The target was glycerol dehydratase from Clostridium, represented by a sequence that may cover only one domain. The site combined strand and helix residues with neighbouring loops, placing hydrophobic side chains beside charged groups and exposed backbone.

Target sequence: MIKDYNHPSIFVYCSLGINEVDIEEILWGIEEEGIPFILKNKDLNDAKELANLAANDSKLSVGIGVNSKGDVSLTINKLKEEEPLFFINLEEGNTCLRSLGANGARLVKGMPLKNI

Starting nanobody (VHH): QGQLVESGGGLVQPGGSLRLSCADAGSGFRNSIIAWYRQAPGKERELVARIVGEVNTYYADFVKGRFTISRDNAKSTLYLQMNSLKPEDTAMYYCARIEFRGGIISEYWGQGTRVTVSA

Computed backbone of the complex, before any changes:
């Protein structure tokens, strides 16, 4: 479901060629915690750069980046691009991906973070 | 606002070990992003290690497995175990906490503890 762009949202920026299906567990992790997200593809392939740009663009100051190698970065606006909060790969499994997405939302809500 | 107090610094020979402590009197210690930074004379402050949540850690490349960050939530204390110390590890070490809630980011810093590694 496409989220309403007028609501403050977590931004998820993906490289070209990453489909929503590839990252659906991350998105479900955000959604189950009740925080909206905006998903966009960008012509960039560095997950940390994508996450940093997403966090800067997000009114909630949380960004997730996914590159074509399946690298996933989660950060907040304030941290250096090269120093994300979480850095995993899509191959690490659905539980890890779900928890990463949930942790993005939990940062916004100030809730205890799940272990990854 | 909490107050961060570092301790455990000192003079140590190359190859030696130190354990730094950071007492955090602030509320929300368990929900914070907590890190060690260092600053050598004439250099910019740099991240050494960070812990997010209970087990999610990040280490700067120069650490190369020599340092371990940990936390004791009951004592509201962050630790940095430093092994195999080298002269280039000589610096002032700072504890830092980032509170993030609803898009608002606040930074809190300690006064630092000095580590000197020399023969």
């Amino acid at each position: 479901m496409i989220k309403d762009y007028n609501h403050p949202s977590i931004f998820v920026y993906c490289s070209l060629g990453i489909n929503e299906v590839d990252i659906e567990e991350i998105l479900w992790g955000i959604e189950e915690e009740g925080i909206p997200f905006i998903l966009k593809n960008k012509d960039l392939n560095d997950a940390k750069e994508l996450a940093n740009l997403a966090a800067n663009d997000s009114k909630l100051s949380v960004g997730i980046g996914v590159n074509s190698k399946g690298d996933v970065s989660l950060t907040i606006n304030k941290l250096k691009e090269e120093e994300p909060l979480f850095f995993i790969n899509l191959e690490e499994g659905n539980t890890c991906l779900r928890s990463l997405g949930a942790n993005g939302a939990r940062l916004v809500k100030g809730m205890p973070l799940k272990n990854i | 606002q909490g107050q961060l107090v570092e301790s455990g610094g000192g003079l140590v020979q190359p190859g030696g070990s130190l354990r730094l402590s950071c007492a955090d009197a602030g509320s929300g210690f368990r929900n914070s992003i907590i890190a060690w930074y260092r600053q050598a004379p004439g250099k910019e402050r740099e991240l050494v290690a960070r812990i997010v949540g209970e087990v999610n850690t990040y280490y700067a490349d120069f650490v190369k497995g020599r340092f371990t960050i940990s936390r004791d939530n009951a004592k509201s204390t962050l630790y940095l175990q430093m092994n195999s110390l080298k002269p280039e590890d000589t610096a002032m070490y700072y504890c830092a906490r980032i509170e993030f809630r609803g898009g608002i980011i606040s930074e809190y810093w300690g006064q630092g503890t000095r580590v000197t590694v020399s023969a």

All structures and outcomes described here were predicted by computation, and none was measured experimentally. Residues are numbered sequentially along each chain, not by an antibody convention, and every mutation was made in the binder.

## Mutant 1

I33Y, E54L, F100W and I105N were combined. Binder Ile33 had rested against target Leu85, Phe100 against Ser61, Val62, Ile76 and Leu107, and Ile105 against Asn77 and Lys78, while Glu54 grazed Asn115. The predicted grip loosened sharply, and the starting design remained the running best. No reliable binding mode emerged; the larger rings may have crowded the interface.

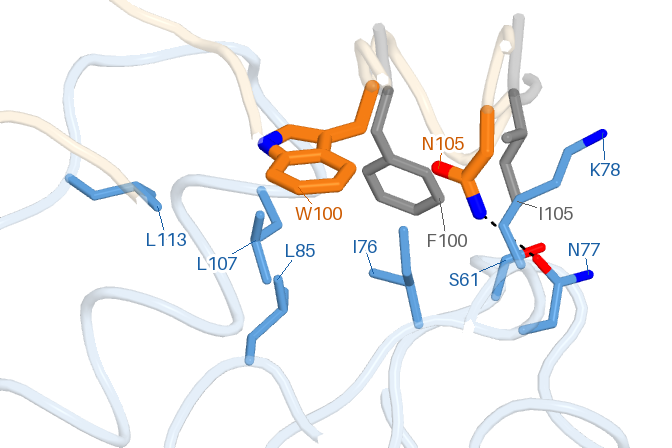
F100W and I105N, with old side chains in gray, new ones in orange, and target residues including Ile76, Lys78 and Leu107 in blue. Dashes in these pictures mark polar contacts in a single prediction; the description keeps to bonds found in a majority of the models.

## Mutant 2

N31S, Y58T, R101K and E107S altered three marginal contacts and binder Tyr58, which had met target Glu83 and hydrogen-bonded to the Glu82 backbone. Engineered into the running best, they roughly preserved predicted binding and were not kept. Thr58 only brushed Pro84 and Leu85, while binder Ile105 gained contact with Ile76. The tyrosine's hydrogen bond therefore seemed dispensable.

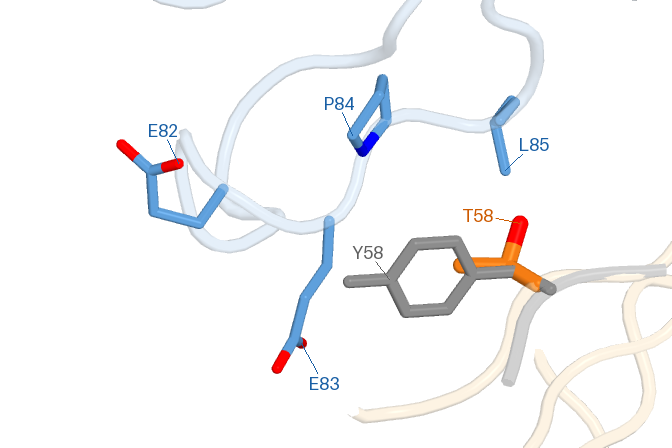
Y58T beside target Glu82, Glu83, Pro84 and Leu85.

## Mutant 3

N31M was paired with R50V. Binder Asn31 had skimmed the target's Gly110 loop, whereas Arg50 lay against Leu79 and Leu85, hydrogen-bonded to the Glu83 and Pro84 backbone, and formed a salt bridge with Glu83. In silico, affinity declined steeply relative to the running best. No dependable complex was modelled, plausibly because valine lacks arginine's reach, charge and hydrogen-bond donors.

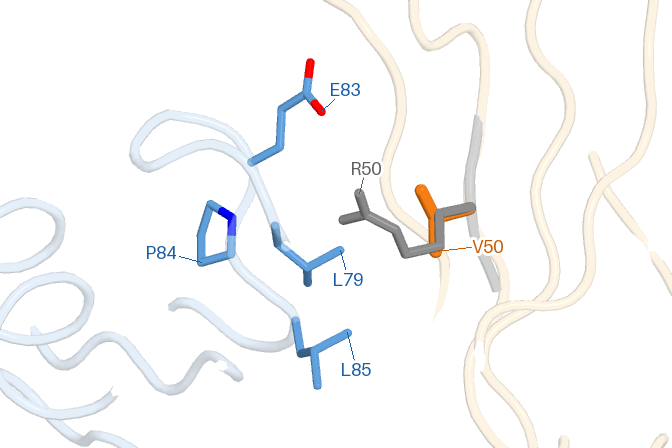
R50V laid onto the earlier pose, with target Leu79, Glu83, Pro84 and Leu85.

## Mutant 4

V52L and E107N replaced binder Val52, which had contacted target Leu85 and Phe86, and Glu107, which grazed Lys78. The pair was a setback for predicted binding and was dropped. Leu52 kept both partners and added Leu113, while Asn107 made no lasting contact. The contacts did not clearly explain the decline, although losing a negative charge near Lys78 may have contributed.

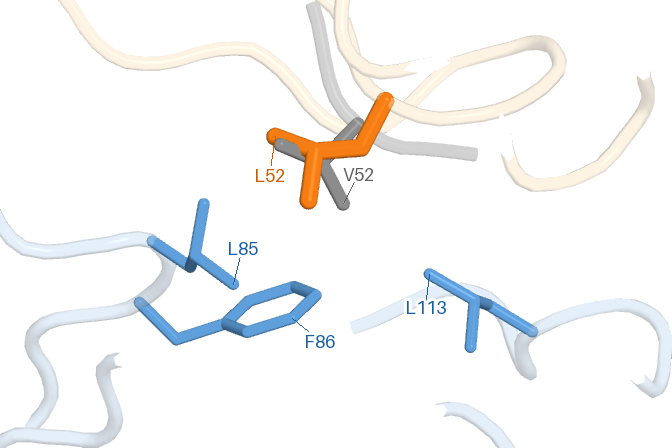
V52L among target Leu85, Phe86 and Leu113.

## Mutant 5

N31W, R50W, V52W and I105A changed residues facing the target's Gly110 loop, Glu83, Phe86 and Lys78, respectively. The modelled grip became far looser, and no orientation could be assigned with confidence. Three tryptophans may have been too bulky, and the arginine's polar network was probably lost too.

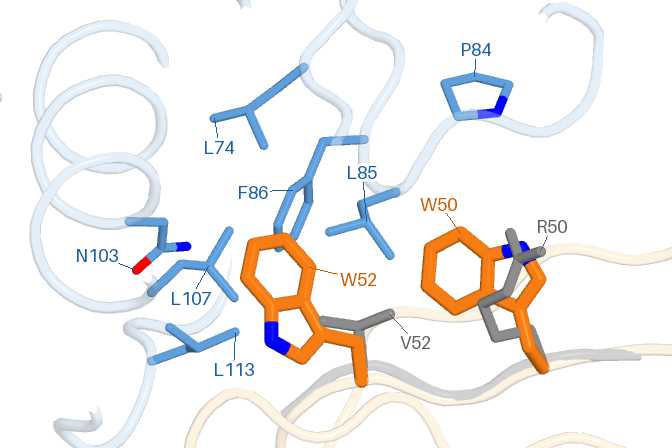
R50W and V52W laid onto the earlier pose, near target Pro84, Leu85, Phe86 and Leu113.

## Mutant 6

G103D and I105W both lay in CDR3, the third binding loop, where Gly103 had brushed target Leu60 and Ser61 and Ile105 had met Asn77 and Lys78. Engineered into the running best, they tightened predicted binding and were carried forward.

Trp105 settled against target Val62, Ile76, Lys78 and Leu107 and hydrogen-bonded to the Leu60 backbone, while Asp103 just reached Lys59. Elsewhere, binder Phe100 gave up Ser61 and Val62, Val52 exchanged Leu85 for Leu113, Asn31 gained packing with Gly110, and Ile33 reached Leu107. An indole offers a broad hydrophobic face and a hydrogen-bond donor, which likely suited this patch, although the two mutations were not separated.

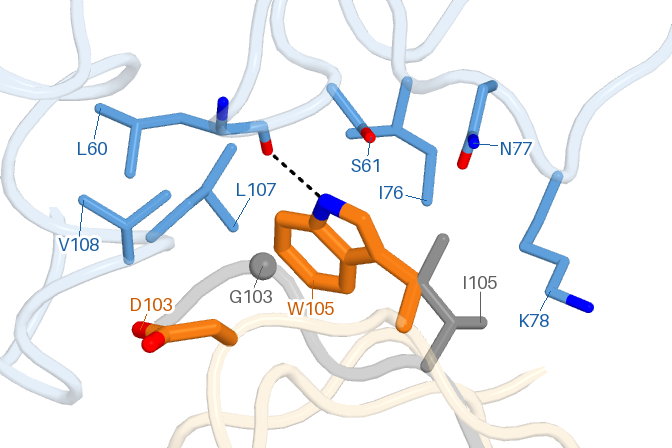
I105W and G103D with target Leu60, Ile76, Lys78 and Leu107.

## Mutant 7

N31T and S106N changed binder Asn31, by now touching target Gly110 and Met111 and hydrogen-bonded to the Gly110 backbone, and Ser106, which had no stable partner. In silico, affinity improved, and this mutant became the running best. Thr31 lacked the hydrogen bond in this model but extended its contacts to Pro112; Asn106 stayed unengaged. Threonine's methyl group may have suited the largely nonpolar loop, though an indirect effect of Asn106 remained possible.

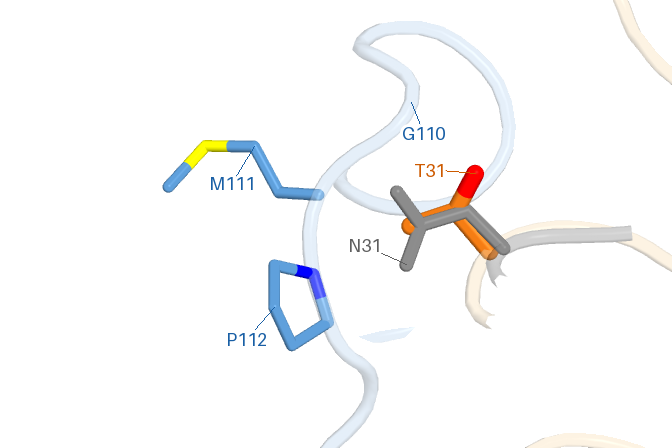
N31T beside target Gly110, Met111 and Pro112.

## Mutant 8

I33W, V55L, F100Y and W105V came together. Binder Ile33 had contacted target Leu85, Val55 had met Asn115, Phe100 now lay against Leu60 and Val108, and Trp105 covered the Val62 patch. The set was a major setback for predicted binding and yielded no trustworthy complex. Valine probably could not fill the indole's space, but the three enlargements could also have interfered.

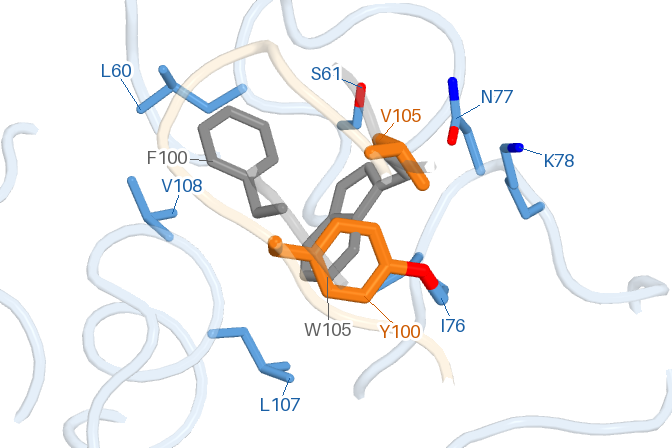
W105V and F100Y near target Leu60, Ile76, Leu107 and Val108.

## Mutant 9

T31N, D103G and W105I restored starting residues opposite the target's Gly110 loop, Lys59 and the Val62 patch, while T57I changed a noncontacting position. The computed grip loosened greatly. Ile105 fell back to Asn77 and Lys78, and binder Phe100 returned to Ser61, Val62 and Ile76. Hydrogen bonds from Asn31 to target Gly110 and from Gly103 to Ser61 apparently did not compensate, supporting the value of the earlier mutations as a group.

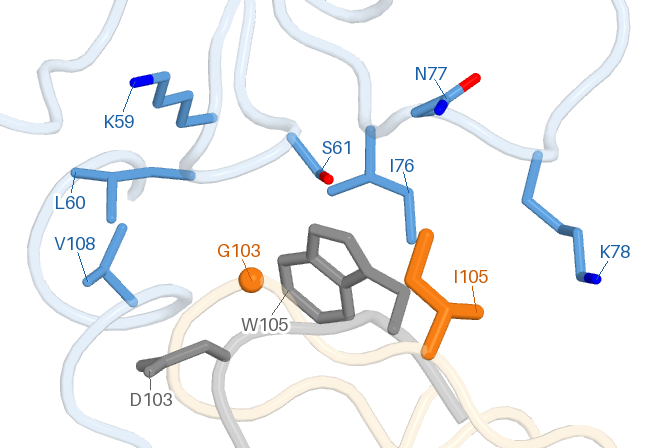
W105I and D103G with target Lys59, Ser61, Asn77 and Lys78.

## Mutant 10

I33Q and R50G replaced two binder residues resting on target Leu85, the arginine also bonding to the Glu83 and Pro84 backbone. Engineered into the running best, they severely weakened predicted binding. No reliable arrangement was found, perhaps because a polar amide and a missing side chain left Leu85 poorly covered and the backbone without its partner.

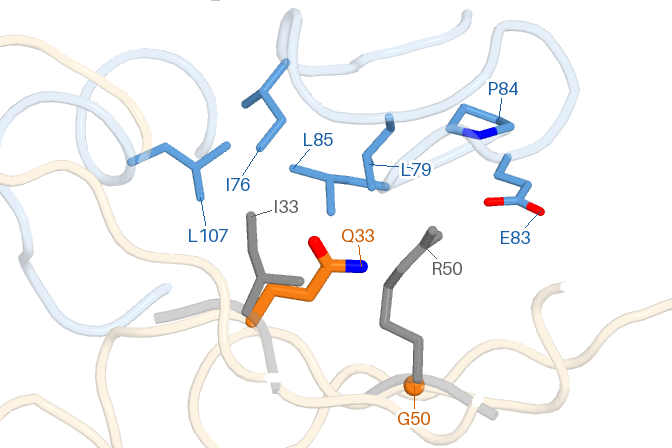
I33Q and R50G near target Leu79, Glu83, Pro84 and Leu85.

## Mutant 11

R30S, S32A and I34L changed CDR1 residues without persistent target contacts, and V55S changed a valine lying against target Asn115. In silico, affinity improved over the running best, and all four were retained. Ser55 only grazed Asn115 and the others remained out of contact, so the contacts did not explain the gain. An effect on loop conformation was one possibility.

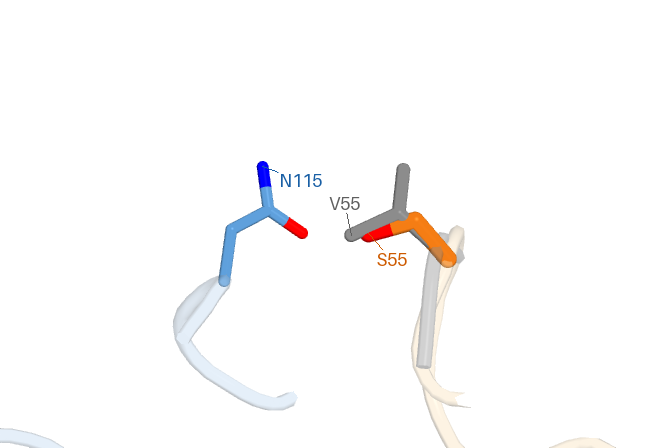
V55S beside target Asn115.

## Mutant 12

T31L, R50I, F100I and D103E were combined. Binder Thr31 had lain along the target's Gly110 loop, now with a backbone hydrogen bond; Arg50 held the Glu83 loop, Phe100 met Leu60 and Val108, and Asp103 brushed Lys59. The combination was a large setback for predicted binding, with no credible docking. Aliphatic side chains at 31 and 50 cannot donate hydrogen bonds, which may have contributed.

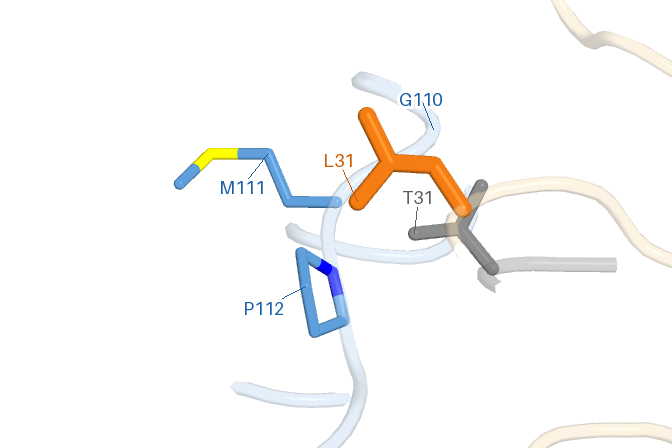
T31L beside target Gly110, Met111 and Pro112.

## Mutant 13

V52I, E54D, Y58W and F100T altered binder Val52, against target Phe86 and Leu113; Glu54, near Asn115; Tyr58, against Glu83; and Phe100, against Leu60 and Val108. The predicted grip slackened drastically. The binder shifted, Thr100 made only glancing contacts, Thr31 lost its packing with Gly110 and Met111, and Ile33 lost Leu107. Asp54 hydrogen-bonded to Asn115 and Ile52 added Leu85, but the lost packing seemingly mattered more.

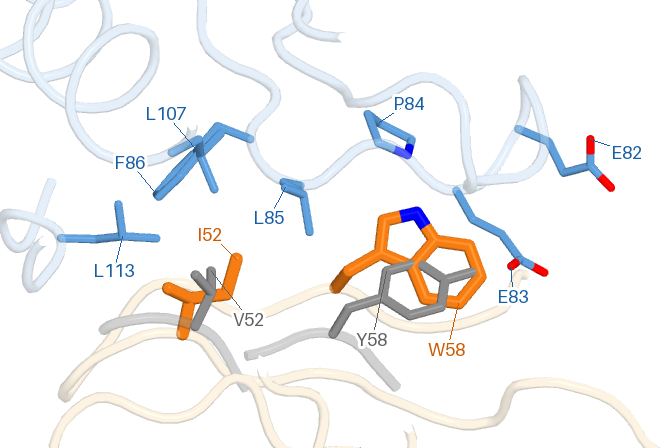
V52I and Y58W with target Glu83, Leu85, Phe86 and Leu113.

## Mutant 14

I33W and Y58F replaced binder Ile33, against target Leu85 and Leu107, and Tyr58, against Glu83. Engineered into the running best, they loosened predicted binding. Trp33 added Ile76, Phe58 added Pro84 and Phe87, and binder Asn56 bonded to the Lys114 backbone. However, the binder moved and Thr31 lost its packing along the Gly110 loop, suggesting that added bulk had displaced a useful contact.

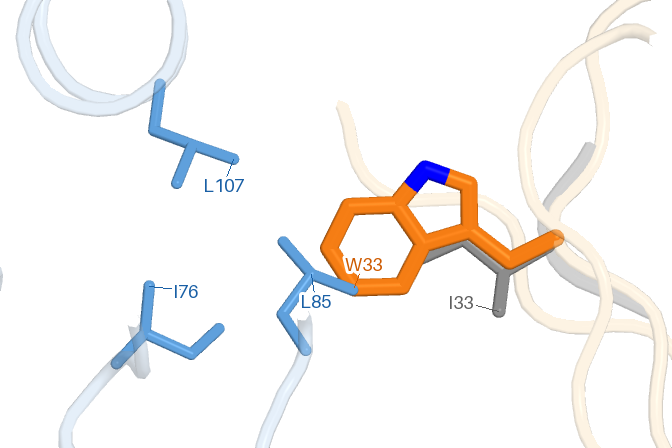
I33W with target Ile76, Leu85 and Leu107, the old binder laid onto the new pose.

## Mutant 15

R50F and S55Y put aromatic rings in place of the arginine holding the target's Glu83 loop and the serine skimming Asn115. In silico, affinity fell far below that of the running best, and the binding mode was uncertain. Phenylalanine could offer hydrophobic surface but not the arginine's hydrogen bonds, a likely part of the loss.

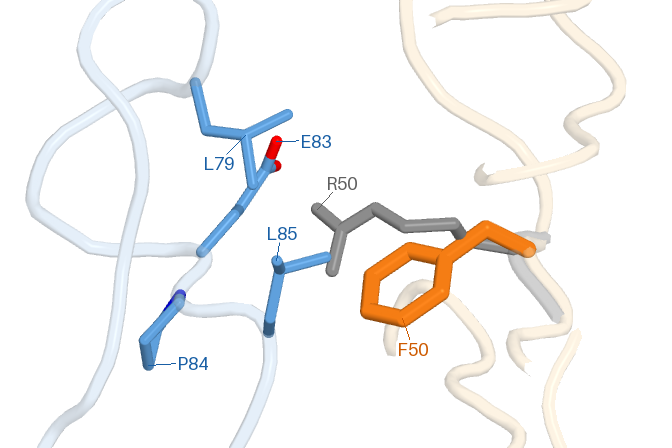
R50F laid onto the earlier pose, with target Leu79, Glu83, Pro84 and Leu85.

## Mutant 16

I33D, R50G, Y58D and F100L changed binder residues that had met target Leu85, the Glu83 loop backbone, Glu83 itself and Val108, respectively. They were a severe setback for predicted binding, and no convincing complex emerged. Beyond the missing arginine, carboxylates facing leucines and a glutamate were probably unfavorable.

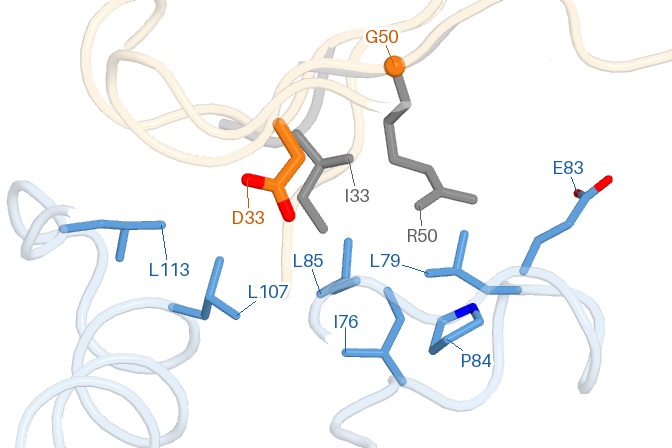
R50G and I33D laid onto the earlier pose, near target Glu83, Leu85 and Leu107.

## The resulting design

Mutant 11 was the best overall, carrying R30S, N31T, S32A, I34L, V55S, G103D, I105W and S106N. It was predicted to bind far better than the starting nanobody, through a confidently modelled interface.

Final sequence: QGQLVESGGGLVQPGGSLRLSCADAGSGFSTAILAWYRQAPGKERELVARIVGESNTYYADFVKGRFTISRDNAKSTLYLQMNSLKPEDTAMYYCARIEFRGDIWNEYWGQGTRVTVSA

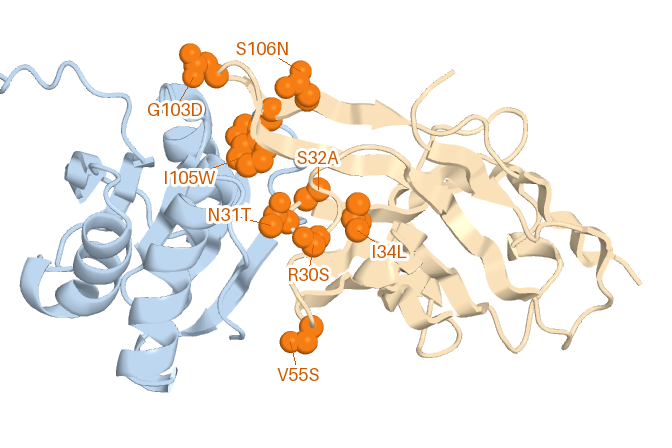
The final complex, with the target in pale blue, the binder in pale orange, and side chains that differ from the start as orange spheres.

The predictions favored side chains that combined hydrophobic packing with hydrogen bonds to the target's backbone. Binder Trp105 covered Val62, Ile76, Lys78 and Leu107 while bonding to Leu60 and Ser61. Arg50 lay against Leu79 and Leu85 while bonding to Glu83 and Pro84, and the small, polar Thr31 served similarly along the Gly110 loop. Around these, the favored binder kept compact aliphatic residues at 33 and 52, facing target Leu85, Leu107, Phe86 and Leu113, and aromatic rings at 58 and 100, facing Glu83 and the Leu60–Val108 pair.

The predictions disfavored every mutant that replaced Arg50, Phe100 or Trp105, enlarged position 33 or 52, or made position 33 polar. These mutations always came with others, so their individual costs remained inferences. Overall, the models favored preserving this close fit and its backbone hydrogen bonds over adding bulk merely to reach more target residues.